Researcher: What surface does this minibinder cover?

Modeller: A patch of strands and adjoining loops on a cellulose binding domain-containing protein from an unclassified Solwaraspora. It includes two tryptophans and a tyrosine. All structures here are predicted, and every effect on binding is a computed judgement of the modelled interface, not a measurement.

Researcher: The target sequence is: MPHRLGVALTAAIVTAAAWAGPAQATPPPGTAATATPPPACPPVLPLTASVTGTTETSVTISYSMFVVGPPCGFTLPLTMTLYTSQADAQQQRDPVATATSGLEQHGSITVDGLTPDTAYWFRFAGADGRQEMLHIGGPARTVAATGCVASAVVDASWPGGYLSTVTVRNIGSRPLNGWAVSWQWPGDERIQAAWGGQVDADGQSVVVRDVAYNGTVAPGTTITFGLVVASGGAPAAIDPACVG

The 94-residue starting binder is: GEEEEEAEIEAIFKANLKFLNDSGKRRQAKLKNPDKLSEEEKEELVEEAKEELKENFSFFEDIDESFDEYLKEKGIIPKLPLSNGEIIEFELKL

This is the structural model for those sequences.
């Protein structure tokens, strides 16, 4: 029977109410009792983030912390880690890139060197190693590669000049919407006439851009533009670079 | 000399005619009914082709209104192919 010896339990045990008794029961403002309540953080996310920019090879994430530093916030700088699936991000498995923030409570992080047309998920960690466990960001999808190459041929030549055709090929999977071709002349060449492009020449540097009707180039197709070149010597090869 | 200059002009003009084939097709592809162009639309396309050629030859100081006769002597006929397979021959008339 009798676990109710209990009447003897009354006063002596409750005198552990020493917690409640002393003058510390109503401490002055700013004079807390030695016992502190458990730390409480607001029921808000300590960090929010959004994708604010993408290129073919980069993503930019803007972040905002509600509070900086422990116990409720992260310690700056943040580390952002990228994964190629949500599951990998959740498990912190097979990270593909990392980058760090500055010291701003509200800032951004850009990760470069990414694969085009690829979705990424991201997580944050504080400088003290605290991990964001609940909020996997993403997907942030890099832009599909656009790509073009240019090549030049000499169609005819004469003393003092030559005729050249430049071909722009879309080697990407999406339409070009505008293009530019650039090169350096190896010598004293100058353009006497051009068609199918807008020429901007400065010394040996040349840039040729699309015109109103040839800026949209479907994948796997080409456009051409033509040049009449004045030259003091024989036609020399150029190495045109294309951006589209 | 003169024979070499004529070859230069001829080569450049033939390249421009080939270019107009490609540029013309791209311009026509943007129209609503490229296979059934009105006479007004055909006239506009020809005028655009003429203006392009004139601009591309502006660097030749010796090119004048007799250039159409030169082209005829060489058998070079300015042409604009249409999407429906029609070919419009025209005179440059510099």
């Amino acid at each position: 029977m009798p676990h109710r010896l209990g009447v003897a339990l009354t006063a002596a045990i409750v005198t552990a109410a020493a917690w409640a008794g002393p003058a510390q029961a109503t401490p002055p403002p700013g004079t807390a009792a030695t016992a502190t309540p458990p730390p409480a953080c607001p029921p808000v996310l300590p960090l929010t983030a959004s994708v604010t920019g993408t290129t073919e090879t980069s993503v930019t994430i803007s972040y905002s912390m509600f509070v900086v530093g422990p116990p409720c916030g992260f310690t700056l700088p943040l580390t952002m880690t990228l994964y190629t699936s949500q599951a990998d991000a959740q498990q912190q498995r097979d990270p593909v890139a990392t980058a760090t923030s500055g010291l701003e409570q509200h800032g951004s992080i850009t990760v470069d060197g990414l694969t085009p047309d690829t979705a990424y998920w991201f997580r944050f960690a504080g400088a003290d190693g605290r991990q964001e466990m609940l909020h996997i960001g993403g997907p942030a999808r890099t832009v599909a590669a656009t790509g073009c190459v240019a090549s030049a041929v000499v169609d005819a030549s004469w003393p003092g000049g030559y005729l050249s055709t430049v071909t722009v090929r879309n080697i990407g999977s999406r339409p070009l919407n505008g293009w530019a071709v650039s090169w350096q002349w190896p010598g004293d060449e100058r353009i006497q006439a051009a068609w199918g492009g807008q020429v901007d020449a400065d010394g040996q540097s040349v840039v040729v851009r699309d015109v109103a009707y040839n800026g949209t180039v479907a994948p796997g197709t080409t456009i051409t533009f033509g040049l009449v070149v004045a030259s003091g010597g024989a036609p020399a090869a150029i190495d045109p670079a294309c951006v589209g | 000399g003169e024979e070499e200059e004529e070859a230069e002009i001829e080569a450049i003009f033939k390249a421009n005619l080939k270019f107009l084939n490609d540029s013309g097709k791209r311009r026509q592809a943007k129209l609503k009914n490229p296979d059934k162009l009105s006479e007004e639309e055909k006239e506009e396309l020809v005028e655009e082709a003429k203006e392009e050629l004139k601009e591309n030859f502006s660097f030749f100081e010796d090119i004048d209104e007799s250039f159409d006769e030169y082209l005829k002597e060489k058998g070079i006929i300015p042409k604009l192919p249409l999407s429906n397979g029609e070919i419009i021959e025209f005179e440059l008339k510099l």

How do they meet?

Modeller: The binder's first helix runs across the target's Trp158, Trp195 and Tyr213, with further contacts from its second helix and a loop. Every target residue we discuss is numbered above 150. Each mutant is made from, and compared with, the best design so far, called the template.

Researcher: What happens on swapping the binder's glutamate 8 to threonine?

Modeller: The mutant ranks far lower. Glu8, in the first helix, lies against target Trp158 and hydrogen-bonds to it. Threonine may be too short to cover that ring, but the mutant cannot be placed reliably, so its contacts are unknown.

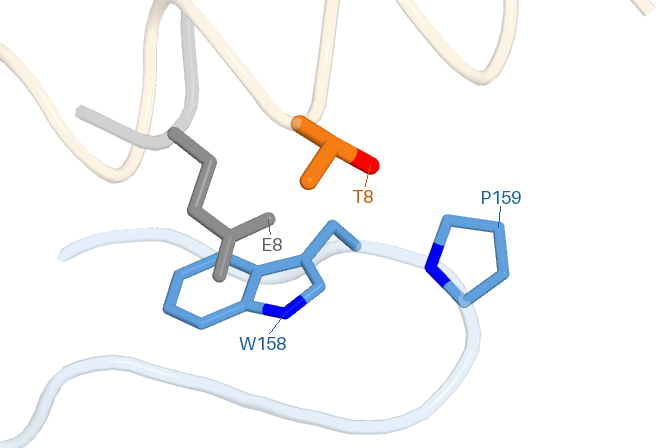
Glutamate 8 to threonine near target Trp158 and Pro159, with the old side chain gray, the new one orange and target residues blue. Only one of the repeated predictions is pictured each time, with dashes for its possible hydrogen bonds; the description keeps to bonds found in a majority of the models.

Researcher: And serine 23 to valine?

Modeller: That is expected to reduce affinity greatly. Ser23, in the first helix, sits against target Tyr213, and with valine no dependable binding arrangement emerges. A branched side chain may crowd the ring.

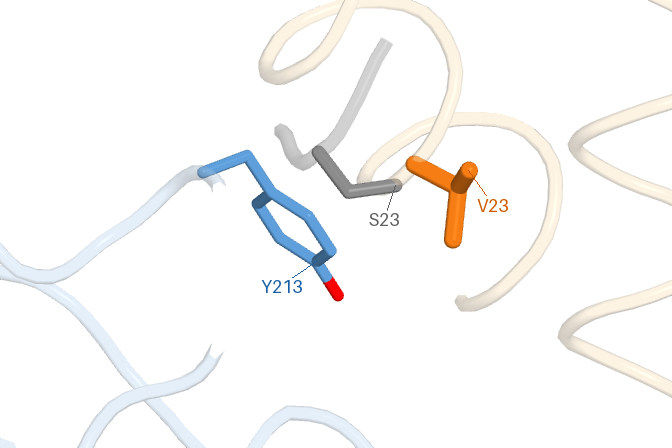
Serine 23 to valine beside target Tyr213, overlaid on the template's pose.

Researcher: What about glutamate 8 to methionine?

Modeller: It ranks higher and becomes the template. Met8 gives up the hydrogen bond but still rests on target Trp158. A flexible, uncharged, sulfur-containing chain plausibly suits the indole ring better than a carboxylate does.

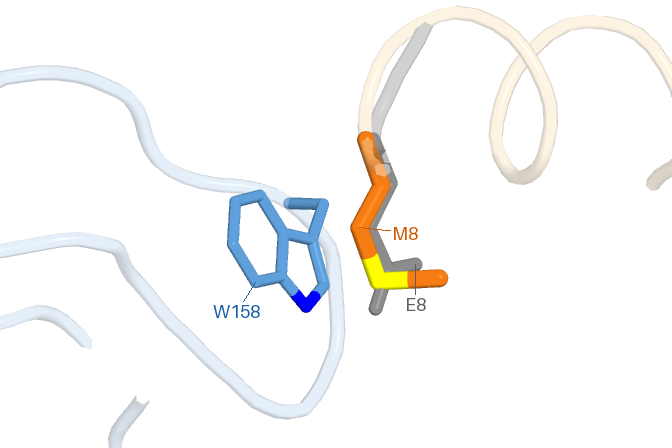
Glutamate 8 to methionine beside target Trp158.

Researcher: Suppose we combine isoleucine 12 to histidine, serine 23 to arginine, glutamate 52 to aspartate and asparagine 56 to alanine.

Modeller: The combination ranks far lower, with no reliable placement. In the template, Ile12 nestles among the target's Trp158, Trp195 and Val228, a greasy spot that may disfavor histidine. Ser23 and second-helix Glu52 meet target Tyr213, while Asn56 meets Trp195. Any of the swaps could be responsible.

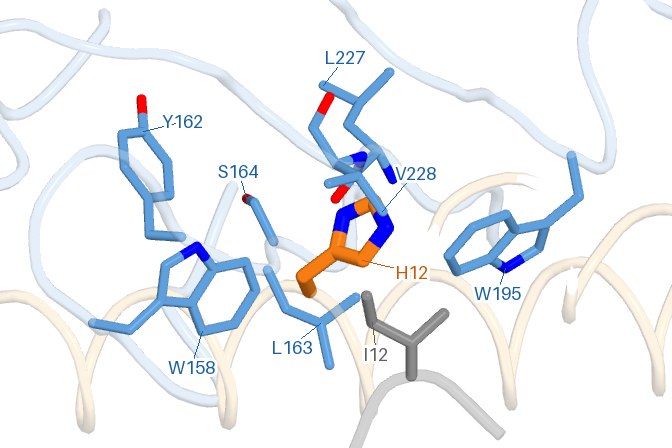
Isoleucine 12 to histidine, overlaid on the template's pose, with target residues including Trp158, Trp195 and Val228.

Researcher: How about glutamate 4 to glutamine, methionine 8 to histidine, serine 23 to asparagine and glutamate 52 to lysine?

Modeller: Predicted affinity falls sharply. His8 and Asn23 still contact target Trp158 and Tyr213 respectively, but Gln4 only grazes target Pro159, where Glu4 sits snugly. Lys52 loses the hydrogen bond to Tyr213, and the binder's unchanged Lys30 loses its bond to the backbone of target Ala212. A looser hold on that loop may matter, though no swap is isolated.

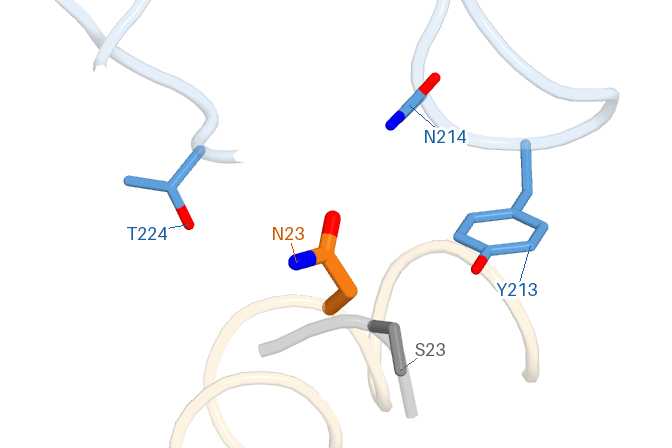
Serine 23 to asparagine near target Tyr213, Asn214 and Thr224.

Researcher: What does lysine 30 to phenylalanine do?

Modeller: It ranks far lower. Lys30, in the first helix, bonds to the target's Ala212 backbone and leans on Tyr213, whereas Phe30 simply rests against Ala212. Elsewhere, binder Ile12, Ser23 and Arg26 lose contacts with target Trp195, Tyr213 and Thr222 respectively. Replacing a hydrogen-bond donor with a rigid ring may shift the helix.

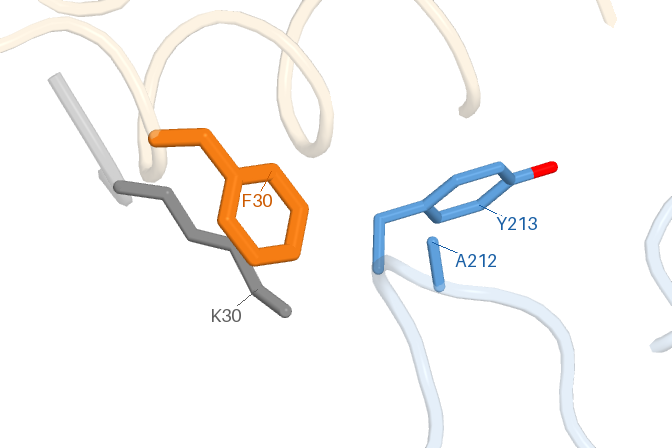
Lysine 30 to phenylalanine beside target Ala212 and Tyr213.

Researcher: And asparagine 56 to aspartate?

Modeller: A large reduction in affinity is expected. Either residue lies against target Trp195 from the second helix, although binder Lys30 comes away from target Tyr213 in the mutant. The contacts hardly explain so large an effect. A negative charge beside the tryptophan may be costly.

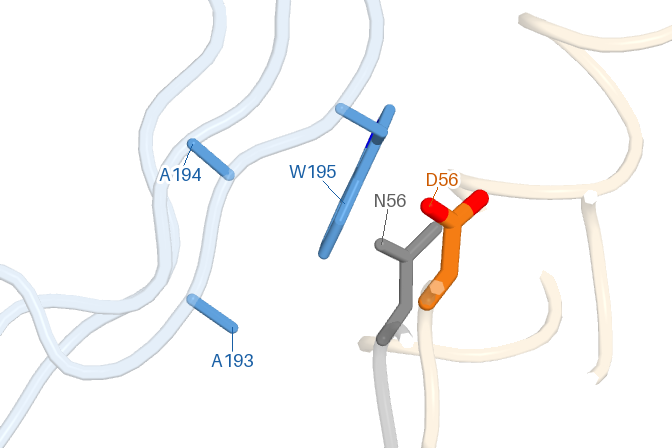
Asparagine 56 to aspartate near target Ala193, Ala194 and Trp195.

Researcher: Take glutamate 4 to aspartate, alanine 15 to leucine, phenylalanine 19 to valine and phenylalanine 59 to tryptophan together.

Modeller: They rank far lower, and the binder's position becomes uncertain. In the template, Glu4 meets target Pro159, Ala15 faces Leu163, and Phe19 spans Trp195, Gly196 and Tyr213. Phe59, in a binder loop, covers target Gln192, Ala193 and Val228. Changing side-chain size at all these sites may spoil the fit.

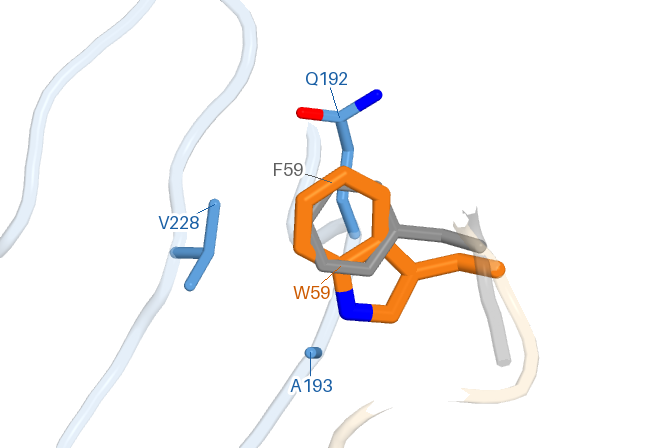
Phenylalanine 59 to tryptophan near target Gln192, Ala193 and Val228, overlaid on the template's pose.

Researcher: What of glutamate 4 to leucine, arginine 27 to tyrosine, lysine 30 to arginine and phenylalanine 59 to leucine?

Modeller: This set is expected to reduce affinity greatly. There is no trustworthy arrangement from which to read new contacts. It alters both Arg27 and Lys30, which lie against target Tyr213, but the swaps facing target Pro159 and Val228 could also contribute.

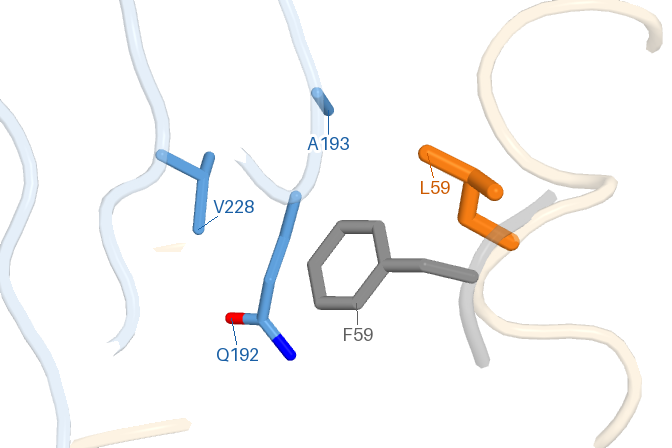
Phenylalanine 59 to leucine near target Gln192, Ala193 and Val228.

Researcher: And glutamate 4 to leucine with alanine 11 to lysine, asparagine 16 to aspartate and arginine 27 to glutamate?

Modeller: That mutant ranks far lower, and how it would sit is unresolved. In the template, Ala11 just brushes target Ala156 and Leu163, Asn16 contacts Trp195, and Arg27 contacts Tyr213. New acids beside those rings might be unfavorable, but their effects cannot be separated from the other swaps.

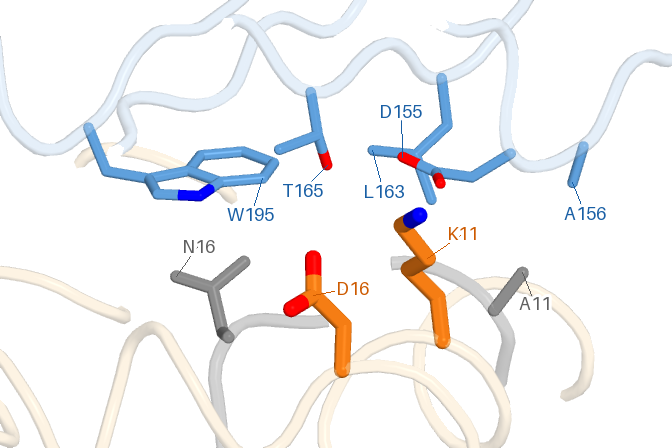
Alanine 11 to lysine and asparagine 16 to aspartate, overlaid on the template's pose, with target residues including Ala156, Leu163 and Trp195.

Researcher: How do alanine 15 to glycine, phenylalanine 19 to tryptophan, serine 23 to alanine and arginine 27 to glutamine fare?

Modeller: Expected affinity drops steeply, with no convincing placement. Glycine removes the methyl group facing target Leu163 and tends to weaken helices, while tryptophan may be too large between target Trp195 and Tyr213. The other swaps also border Tyr213, so the cause stays open.

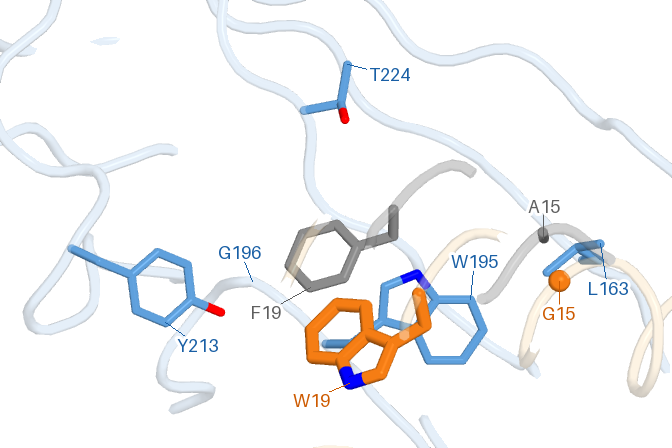
Phenylalanine 19 to tryptophan and alanine 15 to glycine, overlaid on the template's pose, with target residues including Leu163, Trp195 and Tyr213.

Researcher: What about phenylalanine 19 to histidine?

Modeller: It is expected to enhance affinity, and joins Met8 in the template. His19 keeps a ring against target Trp195 and Tyr213 and adds a hydrogen bond to Tyr213. That bond may outweigh the losses: position 19 no longer meets target Gly196, and binder Arg26 lets go of target Thr222 and Ile223.

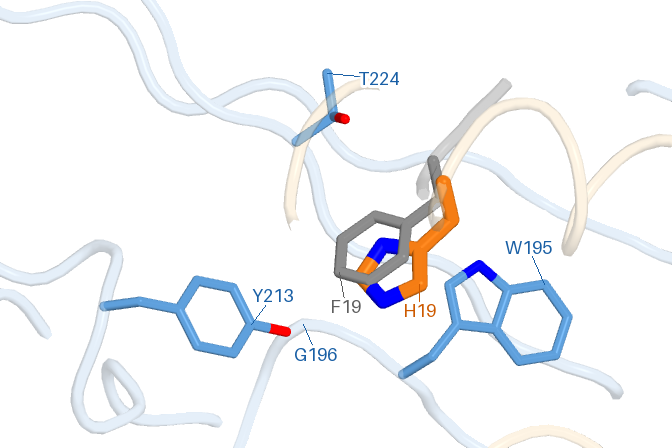
Phenylalanine 19 to histidine among target Trp195, Gly196, Tyr213 and Thr224.

Researcher: Consider alanine 7 to lysine, phenylalanine 13 to valine, phenylalanine 59 to glutamate and aspartate 64 to glycine.

Modeller: This mutant ranks far higher, and all four swaps enter the template. Lys7 gains a faint contact with target Ser157. Positions 13 and 64, in the first and third helices, have no steady target contact before or after. Glu59 only skims target Gln192, giving up the phenylalanine's packing. Meanwhile, binder Arg26 regains target Ile223 and its bond to the Thr222 backbone, and Glu52 now lies against Tyr213 as well as bonding to it. The binder may settle differently overall, but no single swap can take the credit.

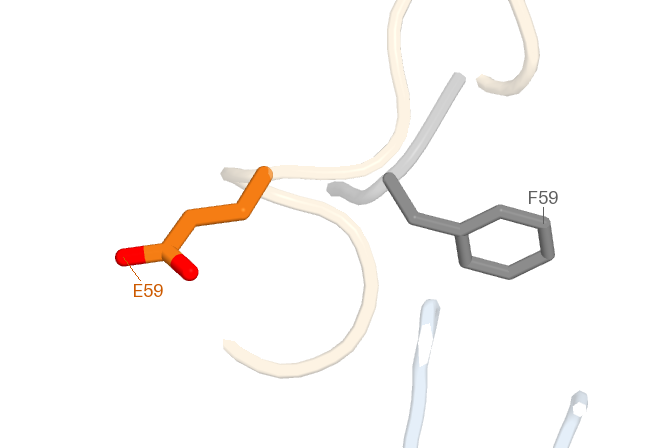
Phenylalanine 59 to glutamate, with the old binder overlaid on the new pose and no target residue near enough to draw.

Researcher: And methionine 8 to isoleucine?

Modeller: It ranks far lower. Ile8 still contacts target Trp158, but binder Ile12 no longer does. Binder Asn56 and Phe57 leave target Ala194 and Ala193 respectively, while Glu59 and Phe60 pick up Ala193. Isoleucine and threonine both branch next to the backbone, so position 8 appears to need reach and flexibility, and hydrophobicity alone seems insufficient.

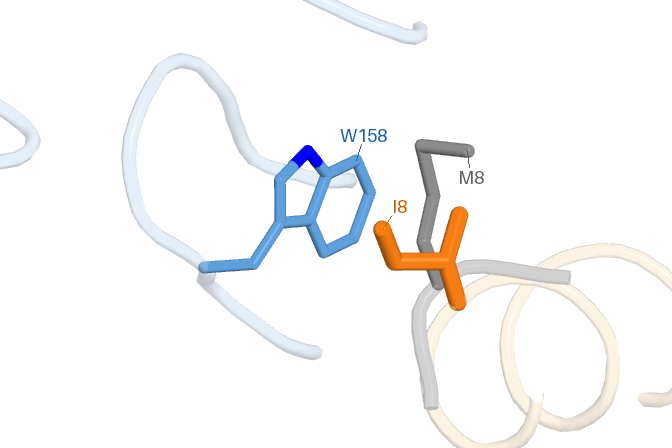
Methionine 8 to isoleucine beside target Trp158.

Researcher: What does glutamate 52 to proline do?

Modeller: It is expected to reduce affinity. Pro52 loses both the hydrogen bond and the packing with target Tyr213, and may distort the second helix. Binder Arg26, Arg27 and Asn56 find new hydrogen bonds to target Thr216, Tyr213 and Ala194 respectively. These apparently fail to compensate, as His19 also loses its packing with Tyr213, Asn56 leaves Trp195 and Arg26 releases Thr222.

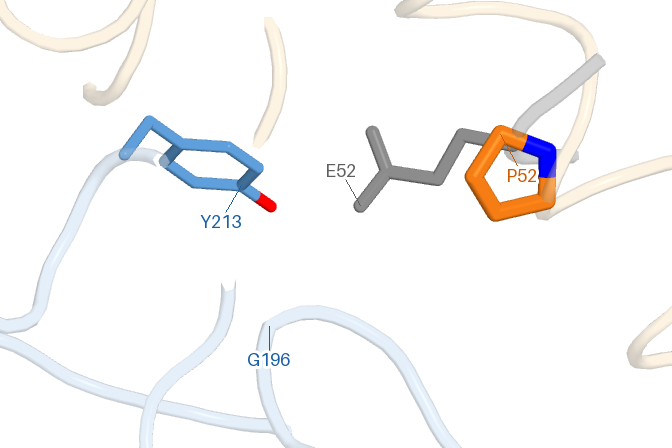
Glutamate 52 to proline near target Gly196 and Tyr213.

Researcher: Which design comes out best?

Modeller: The one carrying Lys7, Met8, Val13, His19, Glu59 and Gly64. It ranks far higher than the start, and its interface is confidently predicted. Its sequence is: GEEEEEKMIEAIVKANLKHLNDSGKRRQAKLKNPDKLSEEEKEELVEEAKEELKENFSEFEDIGESFDEYLKEKGIIPKLPLSNGEIIEFELKL

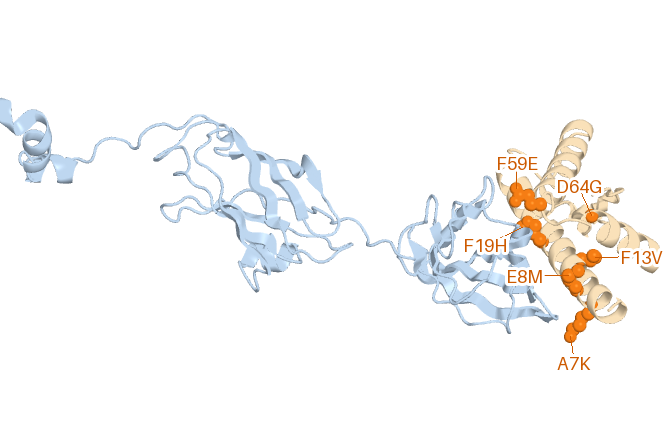
The final complex, with the target pale blue, the binder pale orange and side chains that differ from the start as orange spheres.

Researcher: So what does this target want from a binder?

Modeller: The predictions favor close coverage of its three aromatic side chains. At target Trp158, that means a long, flexible methionine at binder position 8, beside hydrophobic Ile12. At Trp195, it means neutral Asn16 and Asn56 with Phe57, while small Ala15 faces target Leu163 and Phe60 covers Gln192 and Val228. Position 19 does best with a ring that can also hydrogen-bond, bridging Trp195 and Tyr213. Around Tyr213, the favored arrangement has small Ser23, hydrogen-bonding Glu52 and the long chains of Arg26, Arg27 and Lys30. Position 59 need not be aromatic, at least alongside its accompanying swaps.

The clearest things to avoid, from single-swap predictions, are threonine or isoleucine at 8, valine at 23, phenylalanine at 30, proline at 52 and aspartate at 56. Preferences drawn only from contacts or combined swaps are more tentative.